# Substitutions in a minibinder against CCN family member 3

The target is the IGFBP N-terminal domain of human CCN family member 3.

Target sequence: TQRCPPQCPGRCPATPPTCAPGVRAVLDGCSCCLVCARQRGESCSDLEPCDESSGLYCDRSADPSNQTGICTAV

Starting binder sequence: SINFYIVEGGEVRINERDMERVVRELARRLRRHGLSERDVRRFRRRIRRKLERFAEYNREAFLRGDEEYMRVVDRAMIDHFRQMARQMINQ

Predicted starting complex, target first:
Amino acid sequence: TQRCPPQCPGRCPATPPTCAPGVRAVLDGCSCCLVCARQRGESCSDLEPCDESSGLYCDRSADPSNQTGICTAV
Amino acid sequence: SINFYIVEGGEVRINERDMERVVRELARRLRRHGLSERDVRRFRRRIRRKLERFAEYNREAFLRGDEEYMRVVDRAMIDHFRQMARQMINQ
Repeated sequence: TQRCPPQCPGRCPATPPTCAPGVRAVLDGCSCCLVCARQRGESCSDLEPCDESSGLYCDRSADPSNQTGICTAV
Repeated sequence: SINFYIVEGGEVRINERDMERVVRELARRLRRHGLSERDVRRFRRRIRRKLERFAEYNREAFLRGDEEYMRVVDRAMIDHFRQMARQMINQ
């Protein structure tokens, strides 16, 4: 897992994110901002996490740099 | 219900009572699965650090006082902390 920087990489929106119906707002992997959780089959990373409470994880096995993945059912 | 933050007088601080309730509940689960007291202390420190970091970088949103925003934050934090505990147990 990539180490989180001492400061978050950008500003968080002043309002909660507007997510599509059925898409949950979650913390990103560095606990900087609320983001819309990535769904099954979508790309993911530390800053763009999968909807883990729905049983998804970020499968980075296809990325040689181990930084990005695809949201996959456990 | 759990409220991780108290917003008063232009300040945002951690609701220590509610944070500790969640920590105690999850620590019981960690101990039941054989994790050490060192693991529990690390878990508690990580939870507090995440709450502090989020408040620091989202201060404007907290100060707006939107009840729905605060509810979404609390839900997201609980889900995240539960997942952290599961990951520690399954390692």

However plausible they seem, all structures and binding effects described here are computed, not measured.

## 1. Y57Q and Y69F

In the starting binder, Tyr57 on helix 2 touches target Cys8, and Tyr69 on helix 3 rests on target Pro16 and Leu34. Predicted binding is improved, and this variant becomes the parent. Gln57 additionally reaches target Cys12 and Cys32 and hydrogen-bonds to the Gly10 backbone, while Phe69 adds target Thr15. Phenylalanine may suit this largely nonpolar patch, but neither substitution can be credited alone.

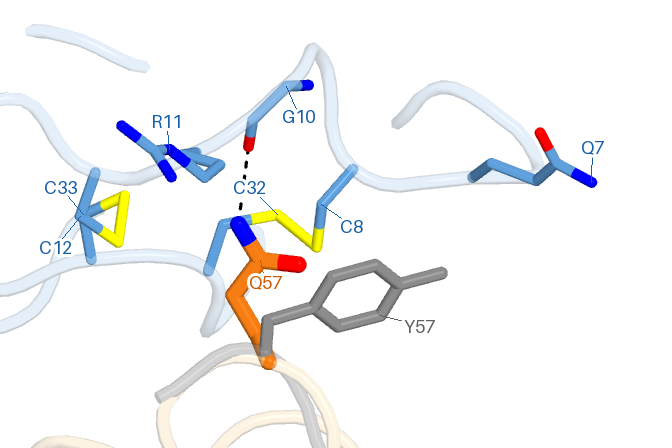
Y57Q near target Cys8, Gly10, Cys12 and Cys32, with the old side chain gray, the new one orange and target residues blue. Throughout, dashed lines are the polar contacts of just the one model drawn; some don't hold up in repeat predictions, and the text doesn't count them.

## 2. Q83N

Binder Gln83, on helix 3, lies against target Glu52. Shortening it gives slightly stronger predicted binding, and the substitution is kept. Asn83 retains the contact, so the smaller amide may simply fit more comfortably.

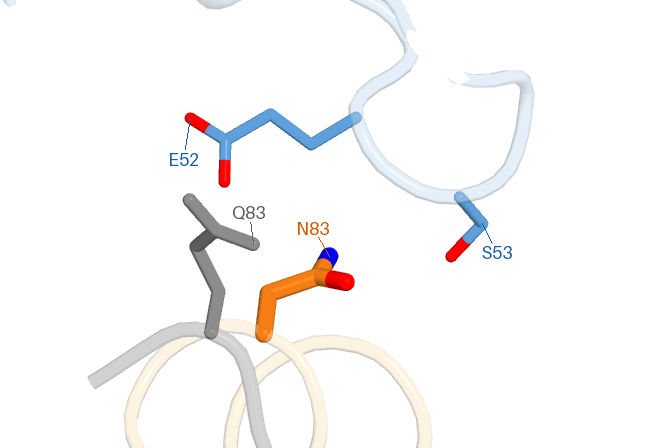
Q83N beside target Glu52 and Ser53.

## 3. E8V, A27G and R75E

Binder Glu8 (strand 1) and Ala27 (helix 1) make no lasting target contact, whereas Arg75 (helix 3) sits near the similarly charged target Arg24. Predicted binding is unchanged, and the parent stays. Glu75 removes the apparent repulsion but finds no stable partner, which may explain the lack of benefit.

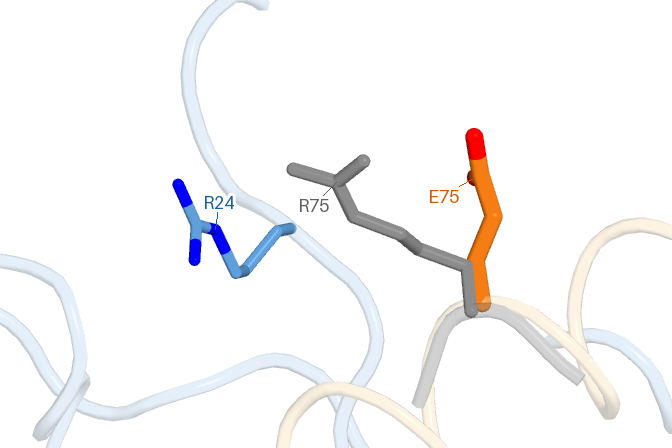
R75E with target Arg24.

## 4. M19F, K50S, V73A and Q87R

Binder Met19 (helix 1) is off the interface, and Lys50 (helix 2) touches and hydrogen-bonds to target Ser31. On helix 3, Val73 grazes target Leu34 and Gln87 hydrogen-bonds to target Glu52. Predicted binding improves slightly, and all four substitutions are carried forward. Ser50 keeps the hydrogen bond, and Arg87 forms a salt bridge with target Glu52, although binder Asp79 loses its bridge to target Arg24. The new charge pair is a plausible contributor.

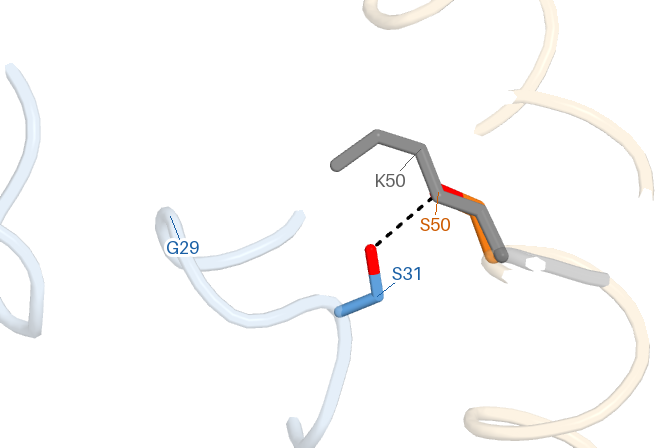
K50S near target Gly29 and Ser31.

## 5. R53T, E56G, N83E and R86H

Binder Arg53, on helix 2, hydrogen-bonds to the target backbone at Pro5, Pro6 and Cys30, while nearby Glu56 has no regular partner. Binder Asn83 engages target Glu52 and Ser53, and binder Arg86 brushes that same glutamate. Predicted binding is far weaker, and the variant is discarded. The binder docks differently, with Thr53 disengaged and Glu83 paired with target Arg11. Lost backbone bonds and an acid introduced beside target Glu52 could both disfavor the original pose.

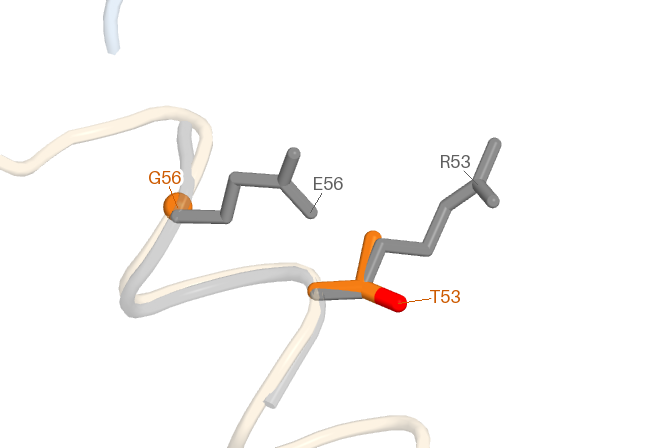
R53T and E56G, with the parent overlaid on the variant's pose.

## 6. H80V and N83Q

On binder helix 3, His80 leans on target Leu27, and Asn83 touches target Glu52 and hydrogen-bonds to Ser53. The pair of substitutions greatly reduces predicted binding and is dropped. Val80 still meets target Leu27, but Gln83 lacks the hydrogen bond, and binder Ser50 loses its bond to target Ser31. Since glutamine at 83 was only slightly less favorable earlier, suspicion falls on valine, which is smaller than histidine and less suited to a helix.

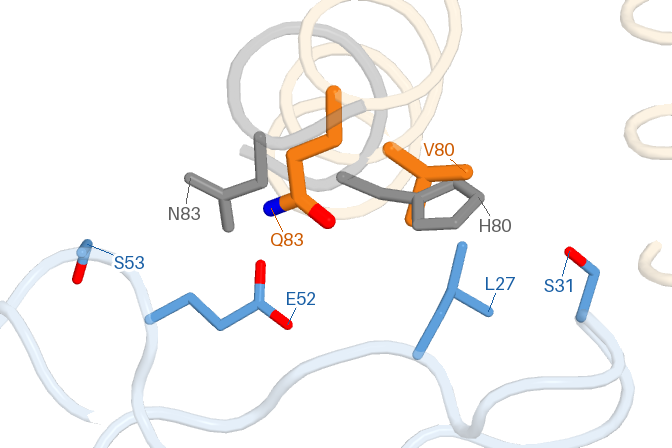
H80V and N83Q with target Leu27, Ser31, Glu52 and Ser53.

## 7. Q57E

Binder Gln57 contacts target Cys8, Cys12, Cys32 and the Gly10 backbone. With the acid in its place, predicted binding is about the same, so the parent is retained. Glu57 touches only target Cys8, and its carboxylate cannot donate a hydrogen bond. The amide's extra contacts therefore seem dispensable.

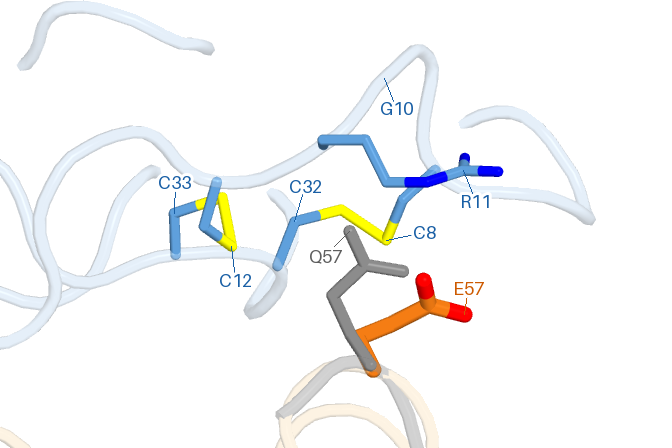
Q57E among target Cys8, Gly10, Arg11, Cys12 and Cys32.

## 8. F69W

Binder Phe69 covers target Thr15, Pro16 and Leu34. Predicted binding is probably reduced, and phenylalanine stays. Trp69 also reaches target Ala14, but binder Arg53 loses its hold on target Pro5, Pro6 and Cys8. The larger ring may nudge the binder enough to disturb contacts elsewhere.

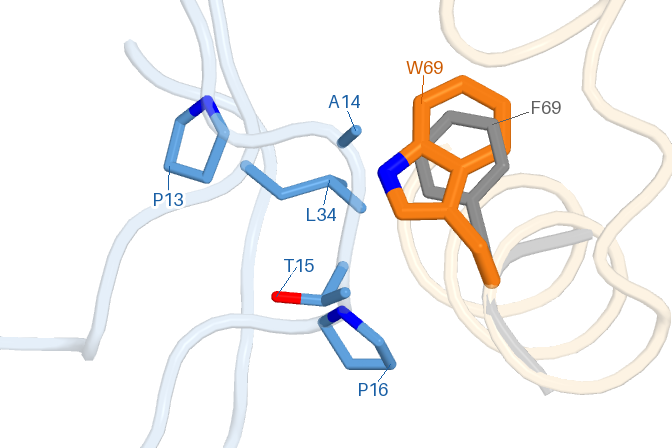
F69W against target Ala14, Thr15, Pro16 and Leu34.

## 9. F62L, E67P and D74N

Binder Phe62 (helix 2), Glu67 and Asp74 (both helix 3) have no persistent target contact. A slight improvement in predicted binding makes this variant the parent. The new residues also stay off the interface, and the contacts do not explain the gain. Proline might stabilize the start of helix 3.

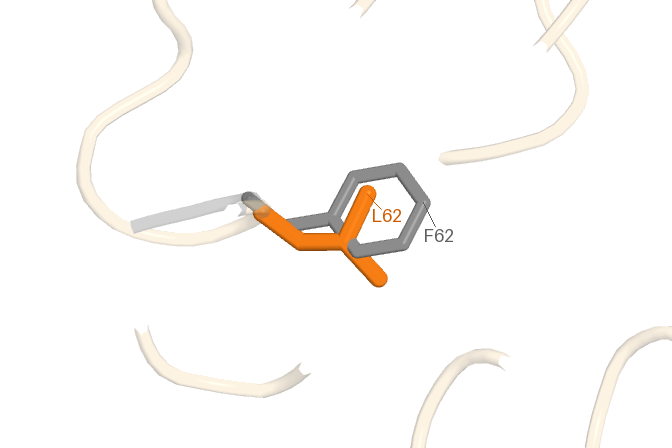
F62L, with no target residue close enough to show.

## 10. S50K, F69Y and N83R

Binder Ser50 bonds to target Ser31, Phe69 covers the patch around target Pro16, and Asn83 meets target Glu52 and Ser53. Predicted binding is weaker, so none of the substitutions is kept. Yet Lys50 adds a hydrogen bond to target Thr1, Tyr69 keeps its patch, and Arg83 forms a salt bridge with target Glu52. These gains may be outweighed by losses elsewhere, including a backbone hydrogen bond between binder Phe54 and target Ser31.

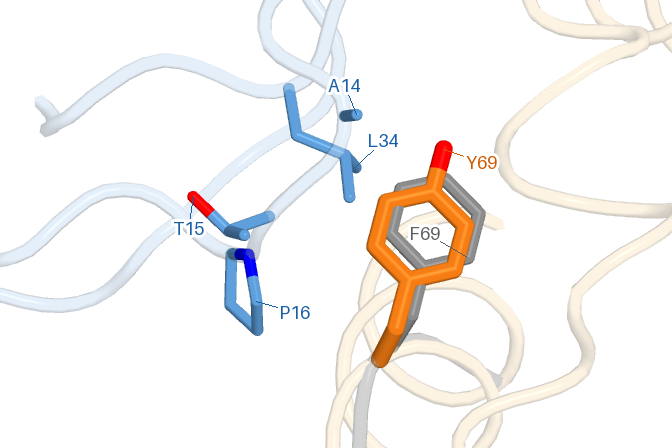
F69Y beside target Thr15, Pro16 and Leu34.

## 11. N15D, Q57Y, F69W and M70N

Binder Asn15 (strand 2) and Met70 (helix 3) lack stable target partners, while Gln57 lies among the target's cysteines and Phe69 on its Pro16 patch. Predicted binding is essentially unchanged, and the parent stands. Tyr57 touches target Cys8 and bonds to its backbone, and Trp69 preserves the phenylalanine's contacts. Tryptophan thus appears tolerable in this combination.

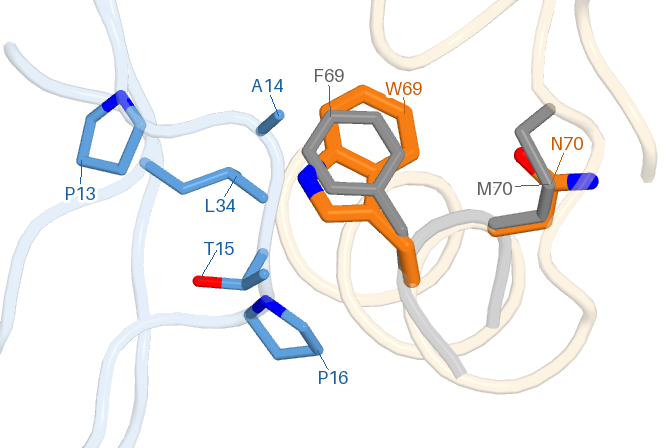
F69W and M70N with target Thr15, Pro16 and Leu34.

## 12. Q57Y

Binder Gln57 spans target Cys8, Gly10, Cys12 and Cys32. Restoring the starting tyrosine leaves predicted binding unchanged and is not adopted. Tyr57 engages only target Cys8, perhaps trading one backbone hydrogen bond for another. This hints that Y69F mattered more in the first variant, although the background now differs.

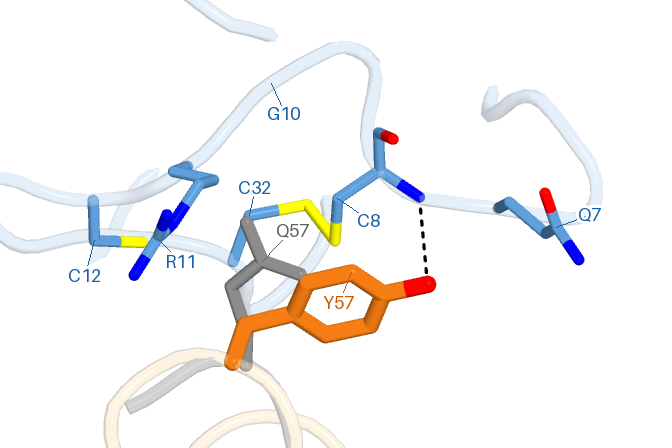
Q57Y near target Cys8, Gly10, Cys12 and Cys32.

## 13. A27G

Binder Ala27 sits in helix 1, outside the interface. There is no appreciable change in predicted binding, and alanine remains. Gly27 likewise has no lasting target contact, and any loosening of the helix seems to matter little.

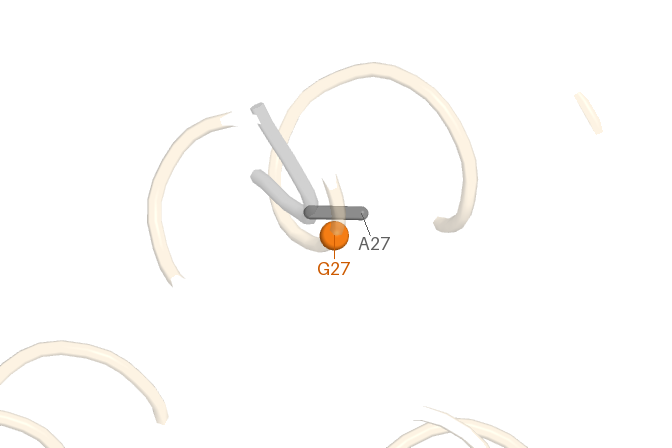
A27G, with no target residue near enough to draw.

## 14. I47M and Q57Y

On binder helix 2, Ile47 has no consistent target contact, and Gln57 meets the target's cysteines and Gly10. Predicted binding holds level, leaving the parent in place. Met47 gains no partner, while Tyr57 rests on target Gln7 and Cys8 and bonds to the latter's backbone, apparently an even exchange.

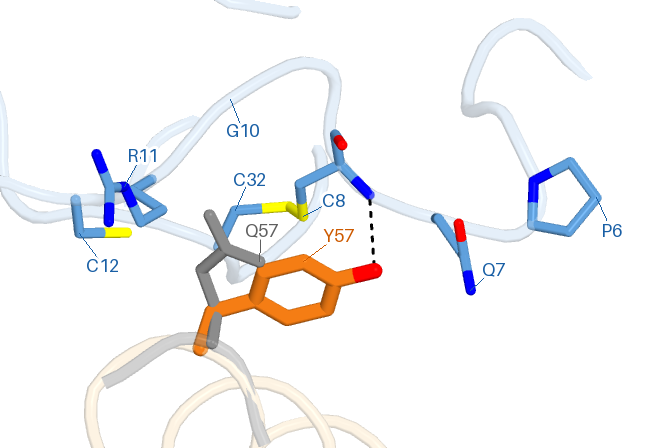
Q57Y alongside target Gln7, Cys8 and Gly10.

## 15. R53N

Binder Arg53 hydrogen-bonds to the target backbone at Pro5 and Cys30 and lies against Cys8 and Ser31. Predicted binding is about the same, and arginine is retained. Asn53 bonds to the backbone of target Cys30 and Ser31. Together with the disengaged threonine seen earlier, this suggests that reaching the backbone matters more than positive charge.

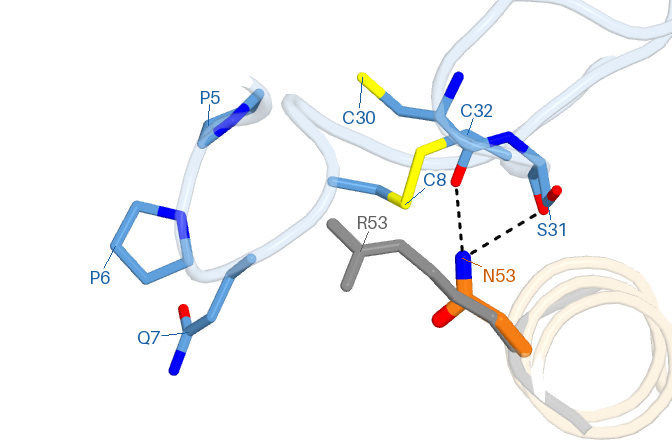
R53N with target Pro5, Cys8, Cys30 and Ser31.

## 16. F43L, Q57Y and D79E

Binder Phe43 (helix 2) is off the interface, Gln57 lies on the target's cysteines, and Asp79 (helix 3) skims target Arg24 and Ser53. The variant leaves predicted binding unchanged and is set aside. Tyr57 again meets target Gln7 and Cys8. The longer Glu79 forms a salt bridge with target Arg24, but binder Asn83 loses its bond to target Ser53, possibly offsetting the gain.

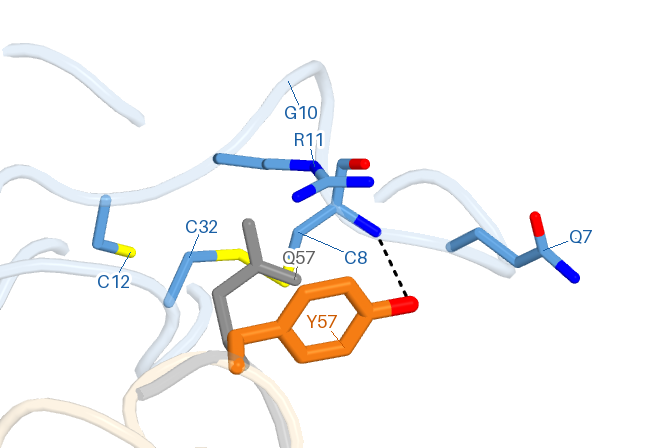
Q57Y next to target Gln7, Cys8 and Cys12.

## What the predictions favor

The best design is variant 9, with far stronger predicted binding than the start. It carries M19F, K50S, Y57Q, F62L, E67P, Y69F, V73A, D74N, Q83N and Q87R.

Final sequence: SINFYIVEGGEVRINERDFERVVRELARRLRRHGLSERDVRRFRRRIRRSLERFAEQNREALLRGDPEFMRVANRAMIDHFRNMARRMINQ

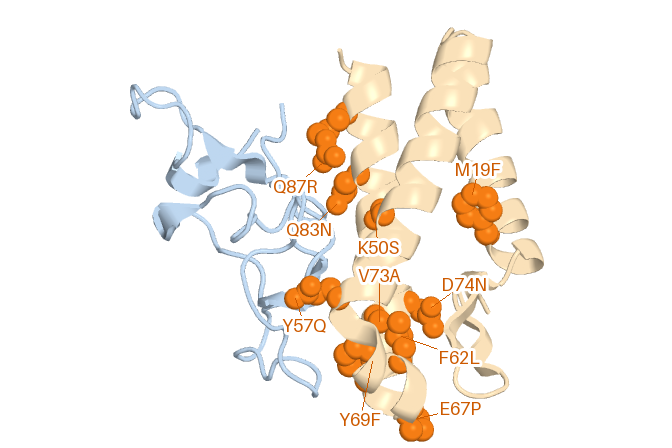
The final complex, with the target pale blue, the binder pale orange and side chains that differ from the start as orange spheres.

Binder helices 2 and 3 carry the modelled interface. Phe54 and Ala76, neither of which was varied, cover the target's nonpolar strand residues Val26, Leu27 and Leu34. The predictions favor keeping binder His80 against target Leu27 and an aromatic ring, preferably phenylalanine, at position 69.

Along the target's loops, they favor hydrogen-bonding binder residues: serine at 50, arginine or asparagine at 53, and asparagine at 83, with arginine at 87 facing target Glu52. Binder Asn58, also unvaried, bonds to the target backbone, while position 57 accepts glutamine, glutamate or tyrosine.

The predictions argue against Thr53, Val80 and a charged residue at 83 in the binder, although each was tested only alongside other substitutions. An added salt bridge does not reliably improve predicted binding, so it is best judged together with the contacts lost elsewhere.